# A helical minibinder against Treponema dihydrofolate reductase

The starting design is a 72-residue minibinder that rests mainly on its third helix against dihydrofolate reductase from Treponema.

Target sequence: MIALIAAYAKNRAIGKDGKLPWKLTNELHHFRDVTAGNIVIMGRKTFESIGKPLTKRTTIVLSKSKRFSEKQPADAKLYGARNMQEALSLAETLAVKSDPPADIFFAGGEAVYAEALPLCSALYITEIDAYVDGDAFFPEFDEALFDKKIIKKITGDTLPCTYILYTKKRAIDFSA

Starting binder sequence: SEEELVREIREDRERVIRAAREGKDVDALRRQYEELARRAGPEALRLVKRVIRPLDVAQARLILAEAQQRRQ

Co-folded model of the target and the binder:
Amino acid sequence: MIALIAAYAKNRAIGKDGKLPWKLTNELHHFRDVTAGNIVIMGRKTFESIGKPLTKRTTIVLSKSKRFSEKQPADAKLYGARNMQEALSLAETLAVKSDPPADIFFAGGEAVYAEALPLCSALYITEIDAYVDGDAFFPEFDEALFDKKIIKKITGDTLPCTYILYTKKRAIDFSA
Amino acid sequence: SEEELVREIREDRERVIRAAREGKDVDALRRQYEELARRAGPEALRLVKRVIRPLDVAQARLILAEAQQRRQ
Repeated sequence: MIALIAAYAKNRAIGKDGKLPWKLTNELHHFRDVTAGNIVIMGRKTFESIGKPLTKRTTIVLSKSKRFSEKQPADAKLYGARNMQEALSLAETLAVKSDPPADIFFAGGEAVYAEALPLCSALYITEIDAYVDGDAFFPEFDEALFDKKIIKKITGDTLPCTYILYTKKRAIDFSA
Repeated sequence: SEEELVREIREDRERVIRAAREGKDVDALRRQYEELARRAGPEALRLVKRVIRPLDVAQARLILAEAQQRRQ
């Protein structure tokens, strides 16, 4: 499965000044749970904003200027790719080493989401019930192309949010 | 039967991997394996996931290449 994972506000804001505009413990746990054991492709700015090793998954960072050779804990594998084509080729090579094969997730930022959106058969969306000042936004998409499933609503934390799964119509359901 | 599906998928694997590498018949093969997945039990479905994954990536790469050509 090729998917993306994103959290965005009511105005579709996803970031400001290269950082997440919110700090939500439940959203961080959701990101980790969904992507654990899988491959995550992200832009350099998004990777740098995380600031910590992403353990129990493989991360591919999109950067035209550098290859990544940073040392990581054994369970936080890290690779670089110069462009999306190279990232997808590398991700496939890595994905087939597990059983079942690992899924491929795109995790932002804005440019990555815009390029990845037409490639995805599933969208793991967290809608944050707030308007947030931002300079990076999740792209508009045609919801009619997808089956929408509300996974969970979170209330009583810092900000109310809803976990949503969009699955492309007639796509294979690998979650079962 | 599940065993028959498992054998068929294993025999077809090299053909599918070659087609994905070449970008040939990707949509047709992907659709064929989507149909197999709907009737697959747990063992066959694991094999379908292994065989269909190269096709998913090949399809994504074709879509990406088409989008890049439109920008030129």

Along that helix, binder Arg50 and Arg53 form salt bridges with target Asp99 and Asp103. Binder Val57, Ala60, Ile63 and Leu64 lie across target helices bearing Met84, Glu92 and Leu119, while the second and third helices both touch target Ile172.

All structures and binding effects here are computed, and none has been tested experimentally. Substitutions are always in the binder, and each mutant is compared with the baseline, the best design so far.

## The second and third helices

Problem: Imagine a mutant that differs from the starting design only by Arg46Asn. How would its predicted affinity compare?

Solution: It is higher, and the mutant becomes the baseline. Neither side chain at this third-helix position holds a steady target contact. Binder Arg61 gains a hydrogen bond to the backbone of target Gln85, but nothing local explains the improvement.

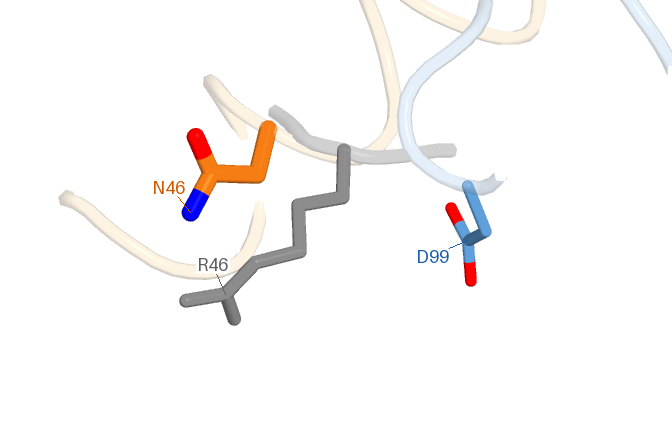
Arg46Asn near target Asp99, with the old side chain gray, the new one orange and target residues blue. Each close-up shows one of several predicted models, with close polar atoms joined by dashes; the text goes by what most predictions agree on, which may be fewer bonds.

Problem: Is the Ala60Trp mutant predicted to bind worse than the baseline?

Solution: Yes, far worse, so it is dropped. Alanine packs against target Leu119, whereas tryptophan leaves the binder without a reliable pose. The large ring probably cannot fit where a methyl group lets the helix lie close.

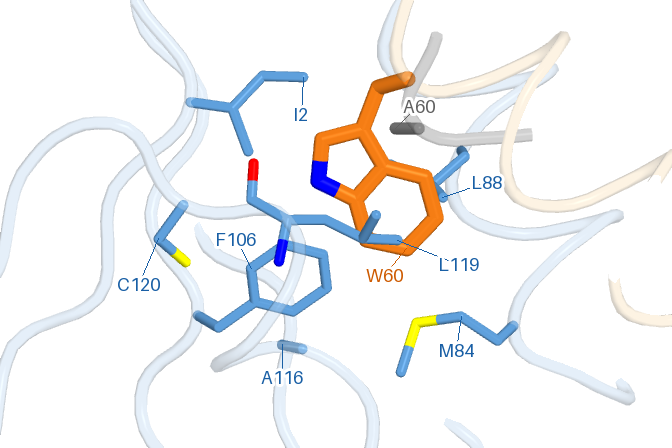
Ala60Trp among target residues including Ile2, Met84, Leu88 and Leu119.

Problem: What is the predicted binding outcome of Arg38Tyr with Ala60Leu?

Solution: Binding is severely impaired, and neither is kept. Arg38, on the second helix, sits near the like charge of target Arg170, and Ala60 touches target Leu119. The mutant has no dependable placement. Crowding at position 60 would fit the tryptophan result, though tyrosine may also contribute.

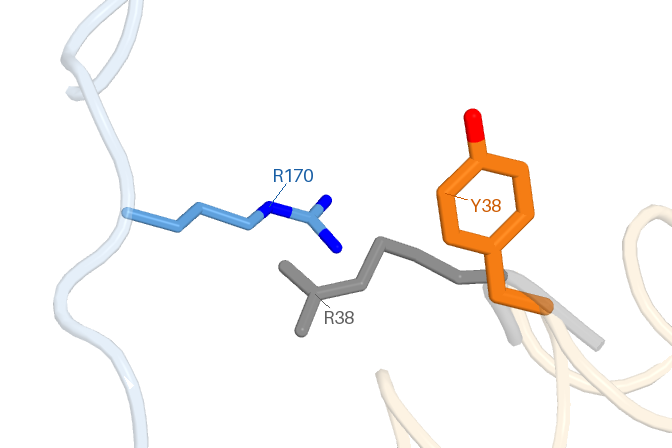
Arg38Tyr near target Arg170, with the mutant laid onto the earlier design's pose.

Problem: Does Arg31Ile improve predicted binding?

Solution: No, it binds worse and is discarded. Arginine has no steady partner at this second-helix site, while isoleucine packs against target Phe174. Binder Arg61, however, loses its hydrogen bond to the backbone of target Gln85. An added hydrophobic contact need not improve the whole interface.

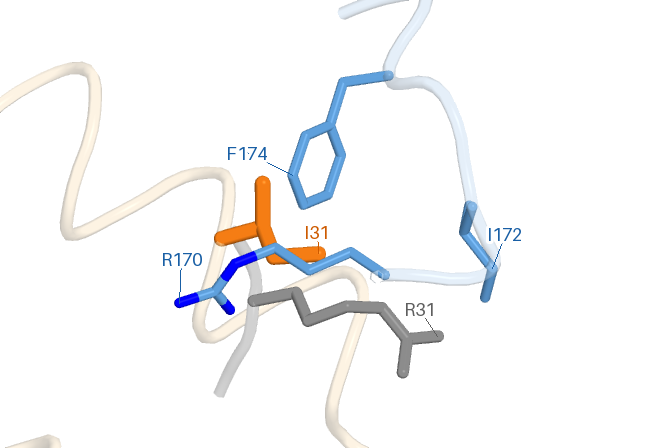
Arg31Ile near target Arg170, Ile172 and Phe174, with the old binder laid onto the new pose.

## The C-terminal half of the third helix

Problem: Imagine the baseline with Asp56Val and Ile63Val. How would its predicted affinity compare?

Solution: It is lower, so the baseline stands. Asp56 grazes target Met1 and Ile2, and valine grazes only Ile2. At position 63, the shorter valine gives up isoleucine's packing on target Pro118 and Leu119.

The binder shifts, bringing its Lys24, Arg30 and Arg31 against target Phe174, Ser121 and Lys168, respectively, and breaking the hydrogen bond from its Arg61 to target Gln85. Lost hydrophobic reach is a plausible cause, but the substitutions cannot be separated.

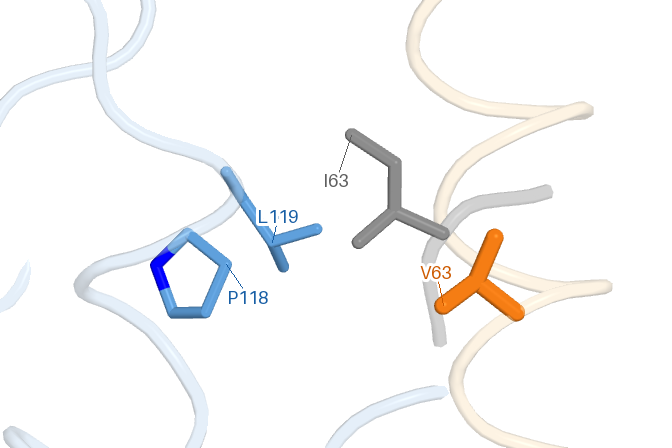
Ile63Val beside target Pro118 and Leu119.

Problem: Is the Ala65Leu mutant predicted to bind worse than the baseline?

Solution: Yes, and it is set aside. Both side chains only brush target Gln85, while binder Arg61 loses its hydrogen bonding to that residue. The added bulk may disturb this polar edge without providing useful packing.

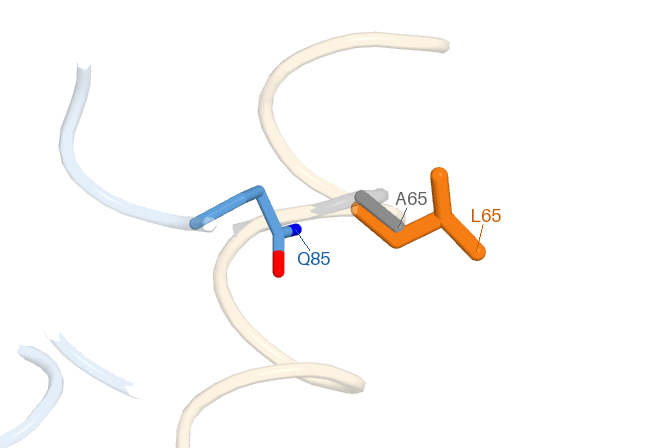
Ala65Leu beside target Gln85.

Problem: What is the predicted binding outcome of Gln59Arg?

Solution: Binding improves, making this mutant the baseline. Glutamine has no steady contact, and arginine lies near target Lys168, a like charge that would ordinarily repel it. The benefit may be indirect: binder Ala60 now packs on target Leu88, and binder Arg61 exchanges its hydrogen bonding to target Gln85 for a salt bridge with target Glu92.

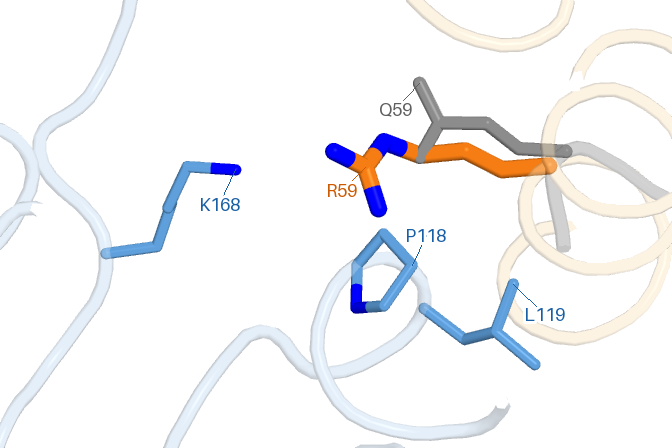
Gln59Arg near target Pro118, Leu119 and Lys168.

Problem: Do Pro54Ile and Arg61Lys together improve predicted binding?

Solution: Yes, and both enter the baseline. Pro54 packs on target Glu92 and Val96, while isoleucine touches only Glu92. Lys61 gives up arginine's salt bridge to Glu92, keeps a hydrogen bond to target Ser89, and packs along target Gln85, Leu88 and Ser89. Binder Arg50 gains packing on target Val96 but loses its bonds to target Asp99 and the Ser98 backbone.

Removing proline may steady the helix, and lysine's flexible chain may fit this surface better. Neither substitution can take the credit alone.

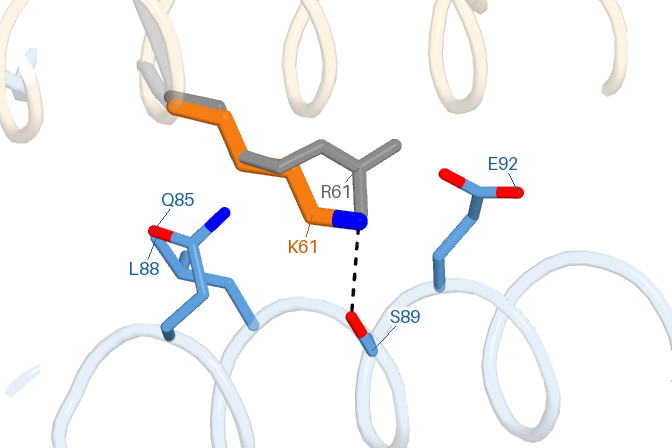
Arg61Lys beside target Gln85, Leu88, Ser89 and Glu92.

## The loop around target Pro101 and the binder's outer positions

Problem: Imagine the baseline with Ala20Leu and Leu62Tyr. How would its predicted affinity compare?

Solution: It is lower, and both are dropped. Position 20 on the first helix and position 62 on the third make no steady target contact before or after, so the contacts leave the loss unexplained.

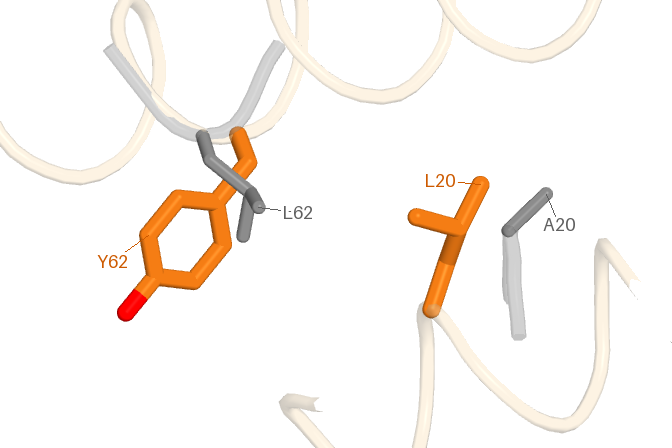
Ala20Leu and Leu62Tyr, with the old binder laid onto the new pose and no target residue close enough to draw.

Problem: Is the mutant carrying Asn46Trp and Arg50Leu predicted to bind worse than the baseline?

Solution: Yes, so neither is kept. In this baseline, Asn46 hydrogen-bonds to target Asp99. Tryptophan does too, adding packing on target Pro100 and Pro101. Leu50 retains arginine's packing on target Val96 and Pro101, but its side chain cannot hydrogen-bond to the Val96 backbone.

Binder Arg53 also loses contact with target Ala95, and binder Ile54 with target Glu92. The missing hydrogen bond may matter, although either substitution could be responsible.

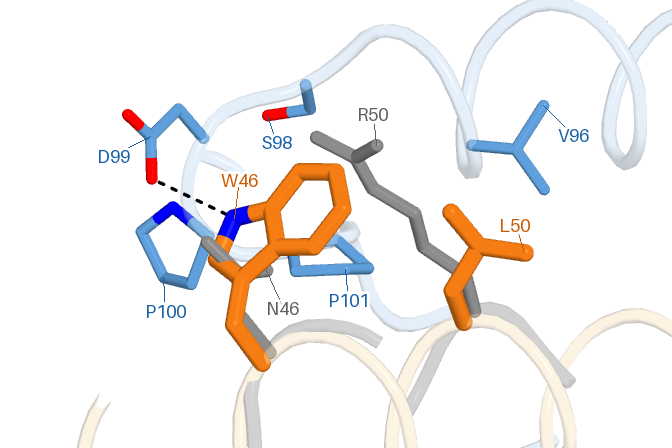
Asn46Trp and Arg50Leu beside target Val96, Ser98, Asp99, Pro100 and Pro101.

Problem: What is the predicted binding outcome of Leu45Tyr with Lys49Met?

Solution: Binding is essentially unchanged, and the baseline stays. Leu45 has no steady contact, and tyrosine only skims target Pro100. Methionine packs on target Pro101 as lysine does, suggesting that this contact relies on the chain more than the charge. Target Asp99 loses its hydrogen bond with binder Asn46 and gains a salt bridge with binder Arg50.

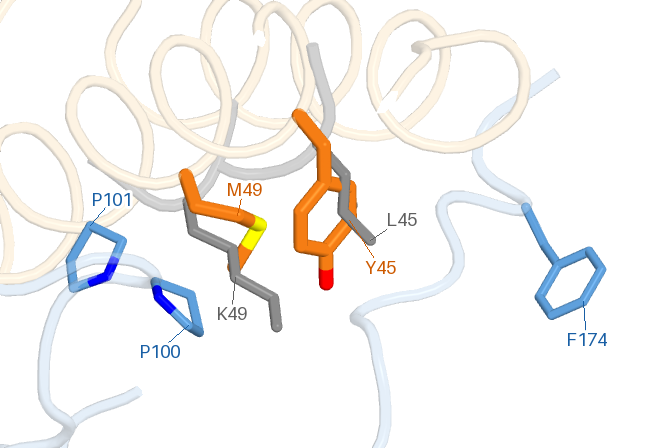
Lys49Met and Leu45Tyr near target Pro100, Pro101 and Phe174.

Problem: Does Arg53Phe improve predicted binding?

Solution: No, it binds worse and is not kept. Arginine packs on target Ala95, Val96, Asp103 and Ile104, hydrogen-bonds to the Ala102 backbone, and forms a salt bridge with Asp103. Phenylalanine packs broadly, also reaching target Glu92 and Pro101, but makes neither polar bond.

Binder Lys49 moves from target Pro101 to Pro100, and binder Arg50 lets go of target Val96. New salt bridges from binder Arg50 and Lys61 to target Asp99 and Glu92 apparently fail to compensate. This site seems to need both a long chain and a charged tip.

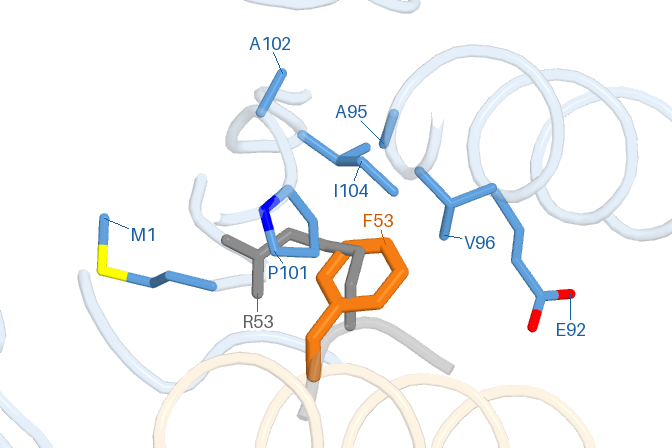
Arg53Phe among target residues including Ala95, Val96, Pro101, Ala102 and Ile104.

Problem: Imagine the baseline with only Ala20Leu. How would its predicted affinity compare?

Solution: It is lower, and alanine stays. Position 20 again has no steady target contact. Binder Ile9 and Arg13 pick up target Val96 and Glu92, while binder Arg50 loses its hydrogen bond to the Val96 backbone. The larger side chain may alter how the binder's helices sit. It causes a predicted loss without Leu62Tyr, whose own effect remains unknown.

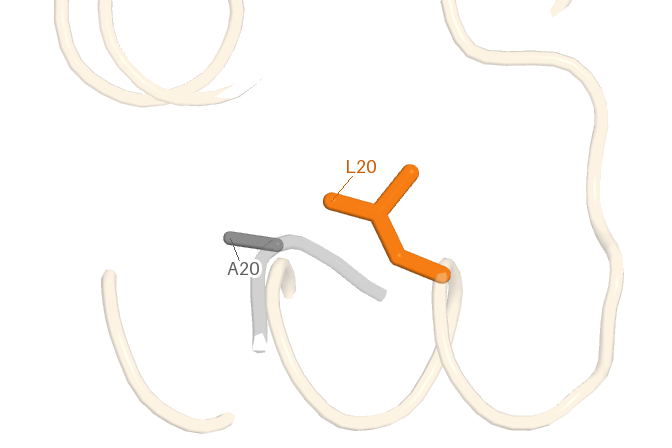
Ala20Leu, with the old binder laid onto the new pose and no target residue near enough to draw.

Problem: Is the Glu8Arg mutant predicted to bind worse than the baseline?

Solution: No, it is about equivalent and is not adopted. Neither side chain at this first-helix position engages the target steadily, which may explain why reversing the charge matters little. Binder Arg53 loses its packing on target Ala95 at no apparent cost.

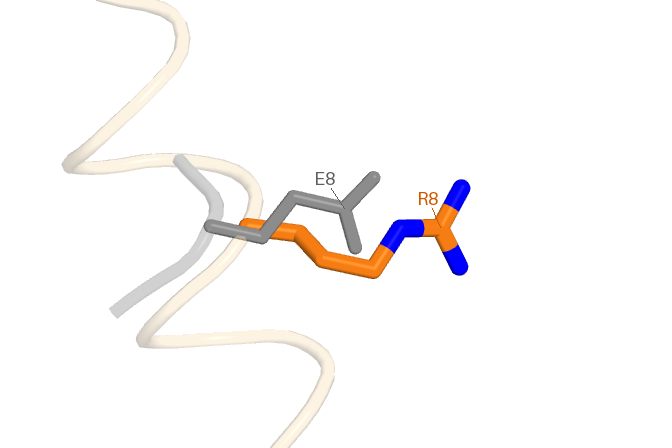
Glu8Arg, with no target residue close enough to draw.

## The surface around target Leu88 and Leu119

Problem: What is the predicted binding outcome of Ile63Leu?

Solution: Binding is roughly unchanged, so isoleucine stays. Leucine keeps the contact with target Leu119 but not Pro118, and binder Ala60 loses its packing on Leu119. A hydrophobic side chain of the same size seems adequate here, even with different branching.

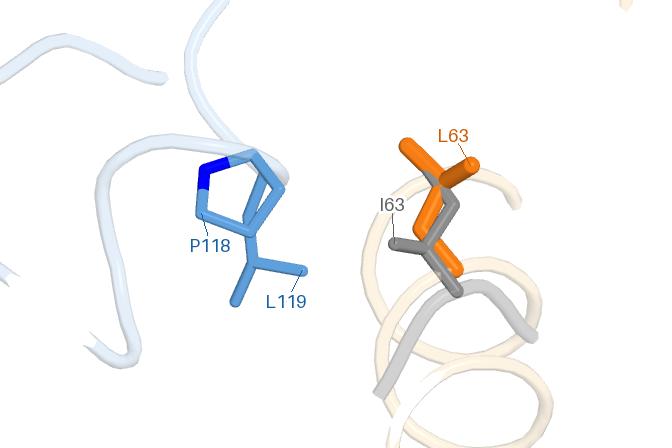
Ile63Leu beside target Pro118 and Leu119.

Problem: Does Val57Ala improve predicted binding?

Solution: No, it binds far worse and is discarded. Valine packs on target Leu88 and Glu92, while alanine reaches only Glu92. Binder Arg50, Arg53 and Ile54 also lose packing on target Val96, Ala95 and Glu92, respectively. Removing valine's methyl groups probably leaves a gap that loosens this stretch of helix.

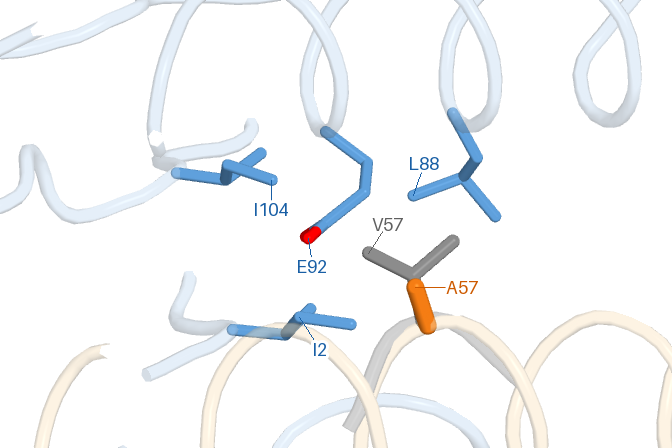
Val57Ala among target Ile2, Leu88, Glu92 and Ile104.

Problem: Imagine the baseline with Ala60Glu. How would its predicted affinity compare?

Solution: It is much lower, and alanine is retained. Ala60 packs between target Leu88 and Leu119, whereas the mutant finds no convincing pose. Burying a charge there is probably costly, but limited space is the simplest explanation covering glutamate, tryptophan and leucine alike.

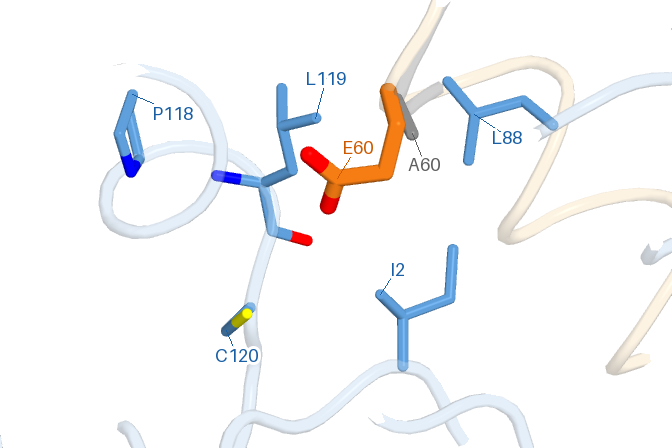
Ala60Glu near target Ile2, Leu88, Pro118, Leu119 and Cys120, with the mutant laid onto the earlier design's pose.

## What this target wants from a binder

The best design carries Arg46Asn, Pro54Ile, Gln59Arg and Arg61Lys. It has a confidently modeled interface and is predicted to bind far better than the starting design.

Final binder sequence: SEEELVREIREDRERVIRAAREGKDVDALRRQYEELARRAGPEALNLVKRVIRILDVARAKLILAEAQQRRQ

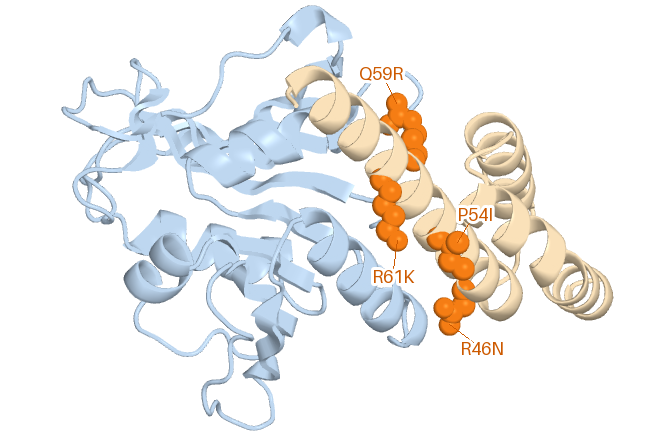
The final complex, with the target pale blue, the binder pale orange and side chains that differ from the start as orange spheres.

The predictions favor a closely fitted third helix. Binder position 57 needs enough hydrophobic bulk to reach target Leu88, as valine provides, while position 60 favors a small alanine against target Leu88 and Leu119. Isoleucine or leucine suits position 63. Binder Leu64 packs on target Met84, Gln85 and Glu115, though no substitution tests it.

Toward the target's loop, the predictions favor arginine at binder position 53, combining packing with bonds to target Asp103 and the Ala102 backbone. Binder Asn46 and Arg50 add hydrogen bonds to target Asp99 and the Val96 backbone. Ile54 and Lys61 are favored as a pair, and Arg59 seems to help indirectly.

The predictions argue against enlarging binder position 60, shrinking position 57, or trading the polar bonds of Arg53 for packing alone. Added bulk at Ala20 or Ala65 is also disfavored, even though those positions have little or no contact with the target.